# Minibinder mutations against a DUF5666 domain-containing protein

The target was a DUF5666 domain-containing protein from a Pseudomonadota bacterium, possibly just one domain of it. The site was a short helix, the loop after it and a second loop nearby. All structures and binding outcomes here were computed, not measured.

Target sequence: MFNRKGALLSLSLLLTAPLAVAHHSTANFDQTKEQTITGVVSYFAFTNPHSYIDLEATADPQSGKAEPYKVFAPGRVLLIRYDWLLPDLKAGDKVTITGAPDRKDPHFMYLKSITFASGKVWQRSQQIPE

Starting minibinder: MEIKKVPVTFTFNGKEYDAIVAEWKLENGKPRFVAFFKKTKDGPVPGAIELDDNDEIWVFPPDDYEKPEPASEDGKKLLEAAIKAYKEKIQ

The starting design lay across the target's helical V77, L78 and I80, with polar contacts to N48, R76, R81 and D83. A script chose the mutations, all in the binder. Each mutant was built from and compared with the best so far, called the working design.

Mutant 1 combined K5E, F36Y and A48G. K5 had hydrogen-bonded to the target helix's backbone and paired with target D83; F36 had rested on target V77, I80 and R81, and A48 had grazed V77. The set was predicted to be severely damaging. No reliable complex emerged, though a glutamate near D83 might be repelled.

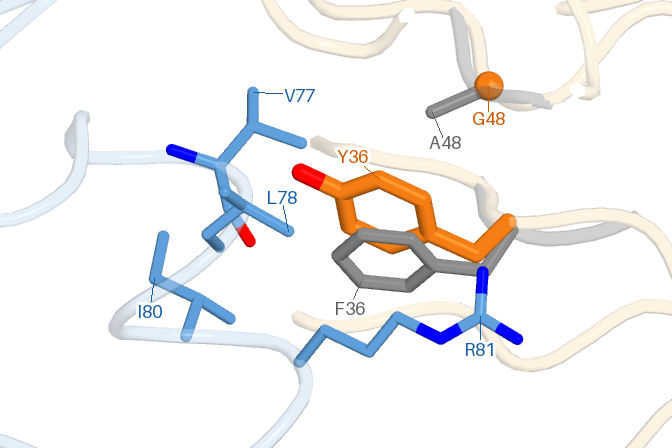
F36Y and A48G overlaid on the earlier pose by target V77, I80 and R81, with old side chains gray, new ones orange and target residues blue. Each close-up shows one of several predicted models, with close polar atoms joined by dashes; a bond that most other predictions lack is treated as absent in the text.

Mutant 2 carried I3S and F36R, replacing two residues that lay against target I80. The prediction was heavy damage, with no dependable placement. Both mutations put polar groups on a hydrophobic patch, a likely cause.

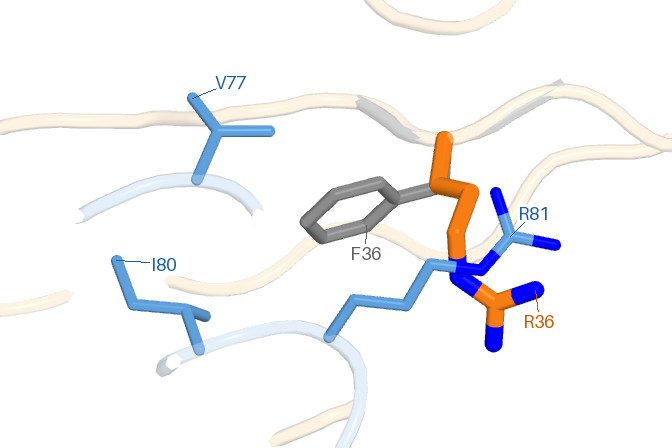
F36R overlaid on the earlier pose by target V77, I80 and R81.

Mutant 3 introduced M1F, K5R and A48T. M1 had touched target P87 and D88, K5 the helix end and D83, and A48 only the edge of V77. These were predicted to be tolerated, without gain, and were not kept. F1 reached target F46, perhaps offsetting R5's loss of the salt bridge and the bond to the R81 backbone.

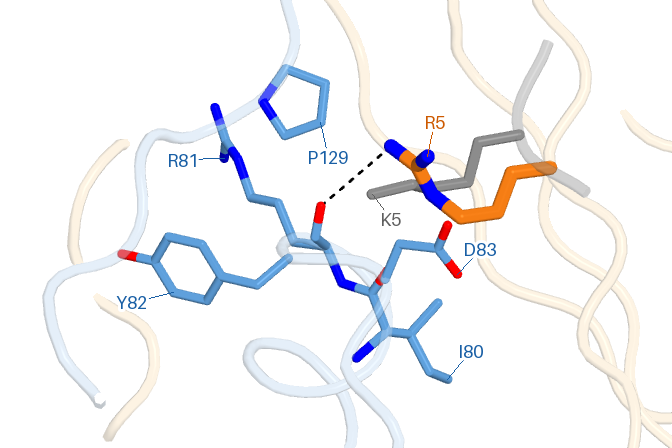
K5R beside target I80, R81 and D83.

Mutant 4 joined K5E with A22I, at a residue skimming target I80, and Y65L, at one covering target V77, L78 and R81. It was predicted to be damaging. The binder shifted, and although I22 met I80, I3 left it. Neither E5 nor L65 kept its predecessor's polar bonds, which probably mattered.

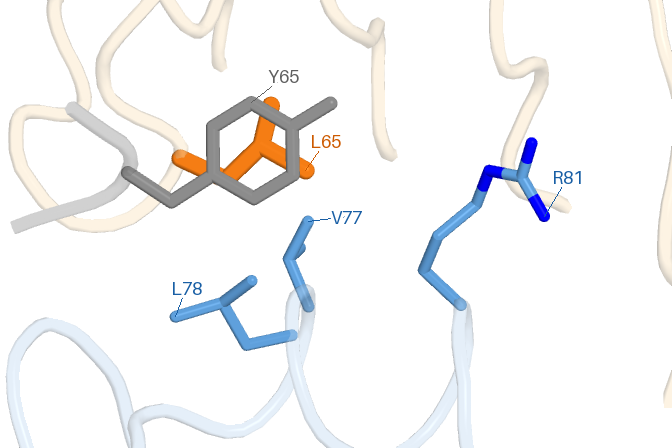
Y65L beside target V77, L78 and R81.

Mutant 5 had E2D, I3M and Y65R. E2 had no lasting contact, I3 lay on target I80, and Y65 on the helix. Predicted to be advantageous, it became the working design. In a shifted pose, D2 paired with target K120, M3 stayed on I80 and R65 reached P129. Binder W24 gained target F46, and binder D64 gained L78 and a salt bridge to R81. The wider footprint may explain the improvement.

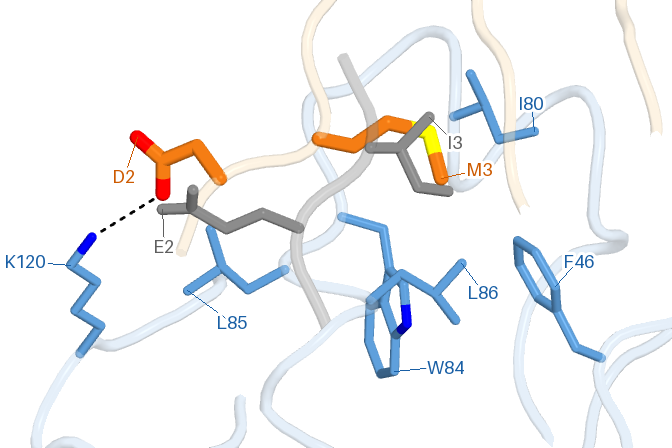
I3M and E2D near target F46, I80 and K120, with the old binder overlaid on the new pose.

Mutant 6 paired K5N with W24Y. K5 had bound the target's helix end and D83, while W24 spanned target F46, R76 and I80. Severe damage was predicted. Y24 kept those neighbours and added a hydrogen bond to R76, but N5 only brushed I80, suggesting that the lysine's reach and charge were missed.

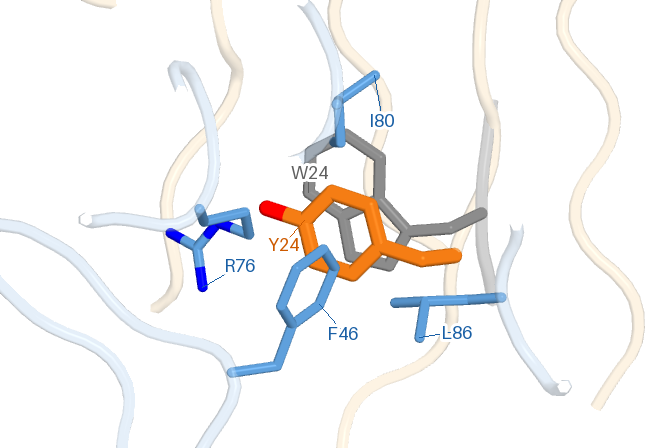
W24Y among target F46, R76 and I80.

Mutant 7 comprised A48R, D52R and D53S. A48 had grazed target V77 and R81, D52 had grazed R76, and D53 had formed a salt bridge with it. The combination was predicted to be highly damaging, yielding no trustworthy complex. Removing acids and adding arginines beside target arginines probably caused repulsion.

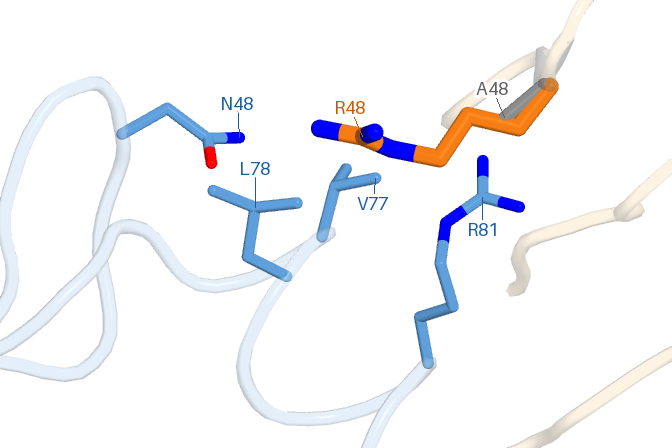
A48R overlaid on the earlier pose by target V77 and R81.

Mutant 8 made P61L, at a loop residue without steady contact, and R65V, at one resting on target P129. The pair was predicted to be damaging. V65 met target L78, but the binder moved and its D64 lost both L78 and R81, possibly because the loop was reshaped.

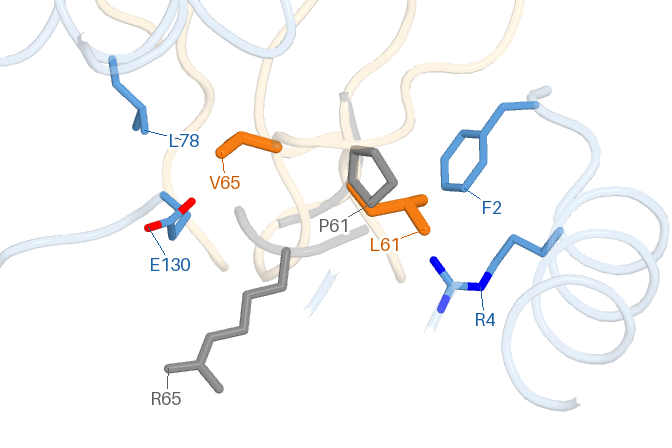
R65V and P61L with target L78 and E130, the old binder overlaid on the new pose.

Mutant 9 contained A48L, D53G and F60M. A48 had sat just off the target helix, D53 had paired with target R76, and F60 had covered N48 and V77. The predicted effect was very damaging, and the binder found no convincing position. Crowding, a lost charge or the missing ring could each have contributed.

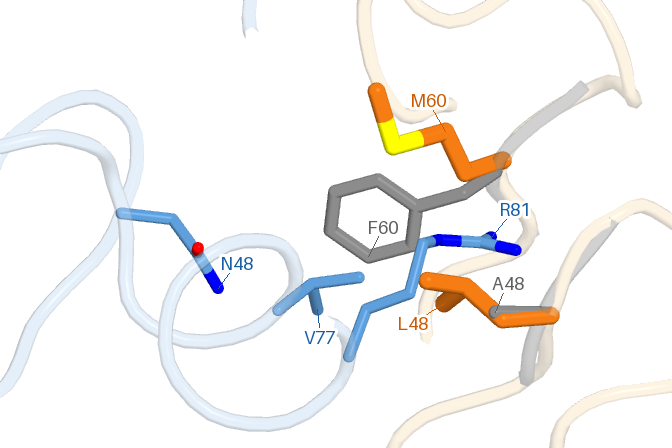
F60M and A48L overlaid on the earlier pose by target N48, V77 and R81.

Mutant 10 brought together F36Y, E50R and D64E. F36 had lain on the target helix, E50 had bonded to target N48 and R76, and D64 had touched L78, R81 and P129. It was predicted to be severely damaging, with no reliable pose. Reversing the charge opposite R76 was a plausible cause, though not isolated.

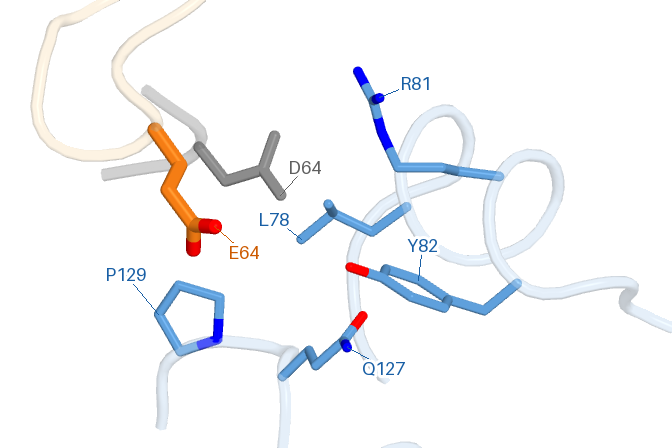
D64E overlaid on the earlier pose by target L78, R81 and P129.

Mutant 11 used D2R and F60I, replacing the partner of target K120 and the ring on target N48 and V77. Heavy damage was predicted. R2 merely brushed target L85, I60 kept only V77, and binder D64 lost its salt bridge to R81. Like charges probably kept R2 from K120.

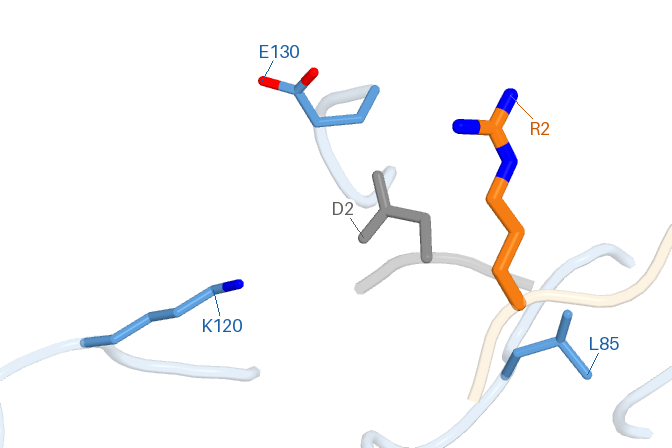
D2R near target L85 and K120.

Mutant 12 carried D2E, N13E and L26A; of the old residues, only D2 had a steady partner, target K120. The set was predicted to be advantageous and became the working design. E2 kept the salt bridge and touched target L86. Binder M3 gained a backbone hydrogen bond with target L85, and binder E27 bonded to Y43, probably outweighing F60's departure from N48. E13 and A26 made no steady contact.

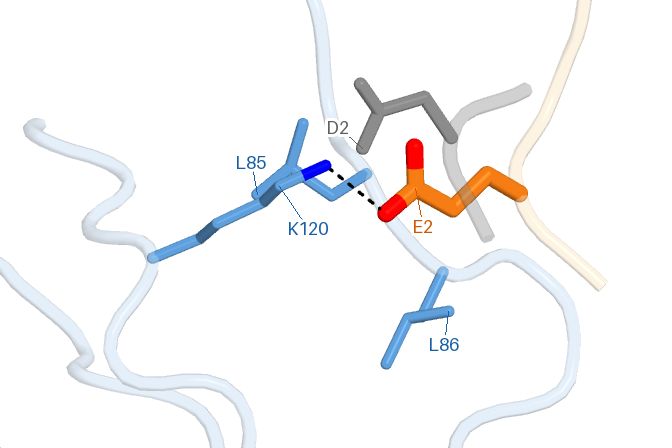
D2E by target L85, L86 and K120, with the old binder overlaid on the new pose.

Mutant 13 neutralised two acids with E2Q and E50Q, which had paired with target K120 and R76 respectively. This was predicted to be highly damaging. Both salt bridges vanished, as did binder M3's backbone bond and some W24 packing. Q50 still touched target N48 and V77, so charge seemed more important than shape.

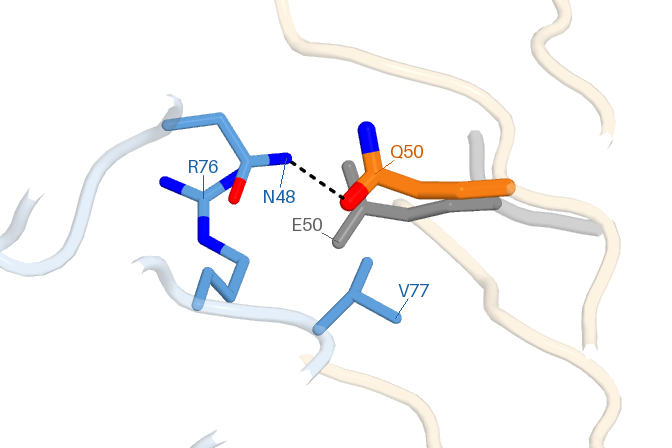
E50Q beside target N48, R76 and V77.

Mutant 14 combined E27P and V34I. E27 had hydrogen-bonded to target Y43, and V34 had rested on I80. The prediction was severe damage. I34 added target V77, but binder E50 lost it, and the bonds to Y43 and L85 disappeared. Proline may have distorted its loop, or isoleucine crowded the helix.

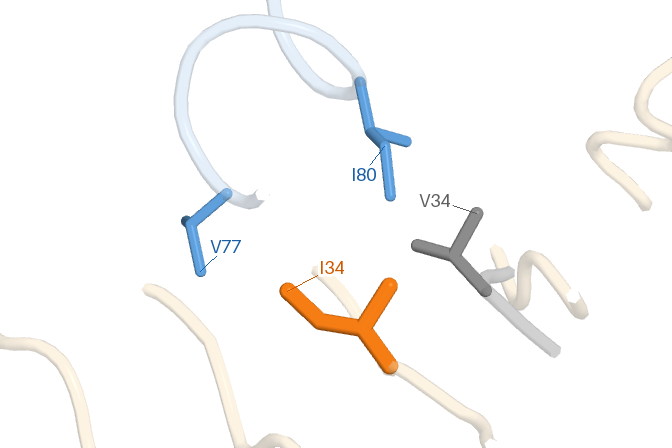
V34I against target V77 and I80.

Mutant 15 introduced M3F, K5Y and D52E. M3 had nestled among target F46, I80 and P87, K5 had held the helix end and D83, and D52 had skimmed R76. Together they were predicted to be very damaging, leaving no credible complex. The rings may have fitted poorly, and tyrosine lacked lysine's charge.

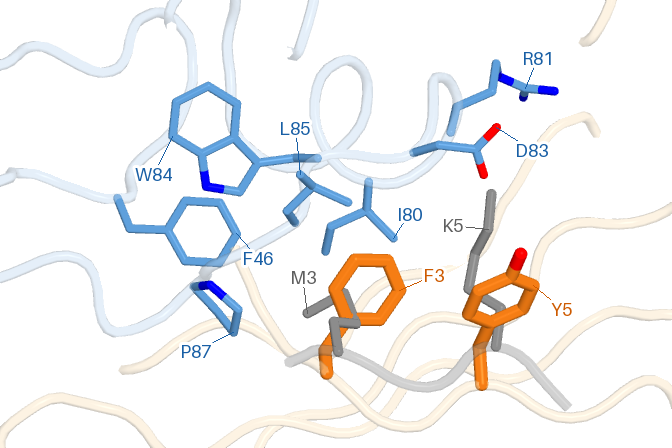
M3F and K5Y overlaid on the earlier pose by target F46, I80, D83 and P87.

Mutant 16 had D64N, R65Y and G75D. D64 had engaged target L78, R81, Y82 and P129, R65 only P129, and G75 nothing steadily. It was predicted to be damaging. Y65 regained its original helix contacts, but N64 held none, suggesting that the acid was worth more in this background.

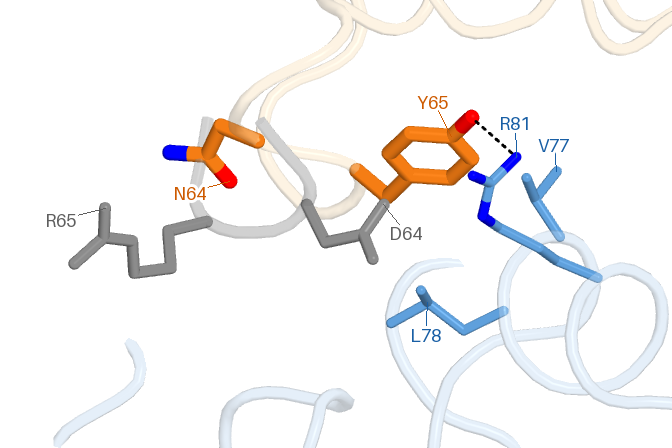
R65Y and D64N by target V77, L78 and R81, with the old binder overlaid on the new pose.

Mutant 17 paired Y17R, at a residue without steady contact, with D64E, at the acid bonded to target R81 and Y82. Predicted to be advantageous, it became the working design. E64 kept both bonds and also packed against Y82, while binder F60 regained target N48 and E2 lay closer against K120. The longer acid probably fitted better, although an indirect effect of R17 was possible.

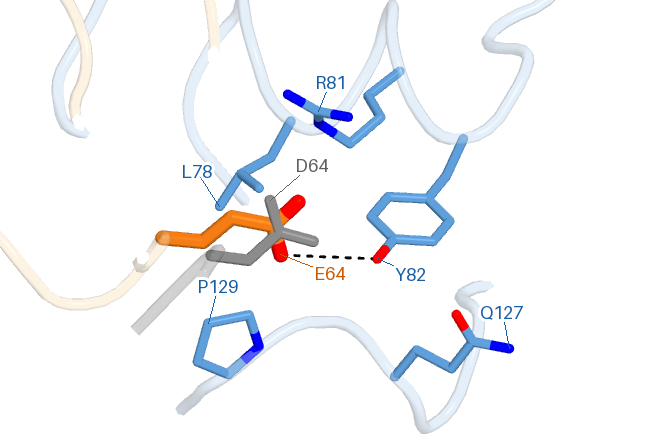
D64E among target L78, R81, Y82 and P129.

Mutant 18 made F36L and E64D. F36 had covered target V77, I80 and R81, and E64 had spanned L78, R81, Y82 and P129. The pair was predicted to be severely damaging. L36 lost V77, D64 lost Y82 and P129, and binder E2 left K120. The smaller side chains probably loosened the fit.

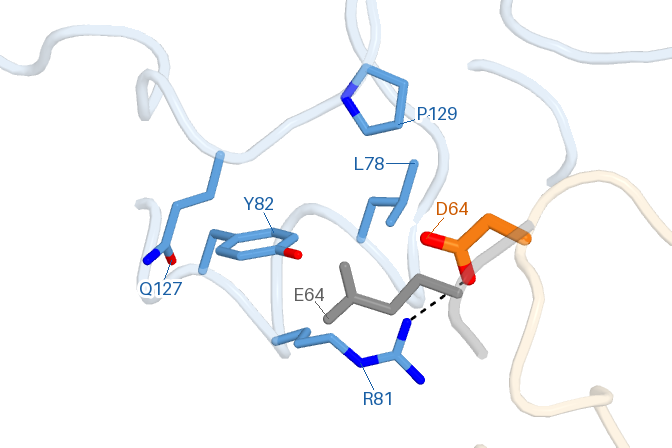
E64D among target L78, R81, Y82 and P129.

Mutant 17 was the best overall, with a confidently modelled interface and far better predicted binding than the start. Its net mutations were I3M, N13E, Y17R, L26A, D64E and Y65R.

Final sequence: MEMKKVPVTFTFEGKERDAIVAEWKAENGKPRFVAFFKKTKDGPVPGAIELDDNDEIWVFPPDEREKPEPASEDGKKLLEAAIKAYKEKIQ

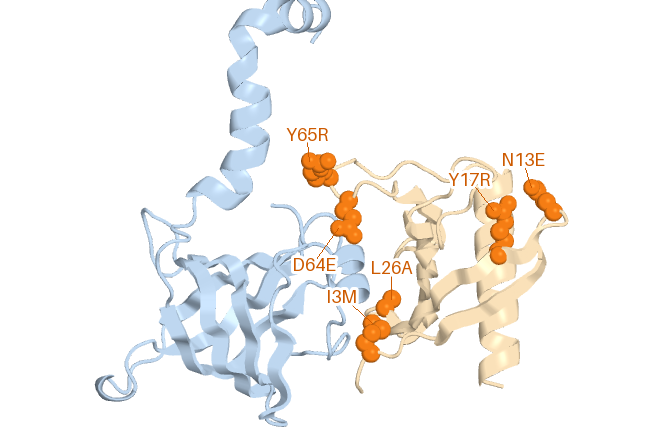
The final complex, with the target pale blue, the binder pale orange and side chains differing from the start as orange spheres.

The predictions favored hydrophobic cover for target F46, V77, I80 and P87, supplied by binder M3, W24, V34, F36 and F60. Around that patch they favored complementary charges: binder E50 and D53 facing target R76, E2 facing K120, a long acid at 64 reaching R81 and Y82, and K5 binding D83 and the helix end. Hydrogen bonds from binder M3 to target L85 and from E27 to Y43, plus R65 on P129, completed the rim.

They disfavored neutralising or reversing those charges, and replacing the binder's interface aromatics at 24, 36 and 60. Since mutations always came in groups, these preferences remained inferences about individual positions.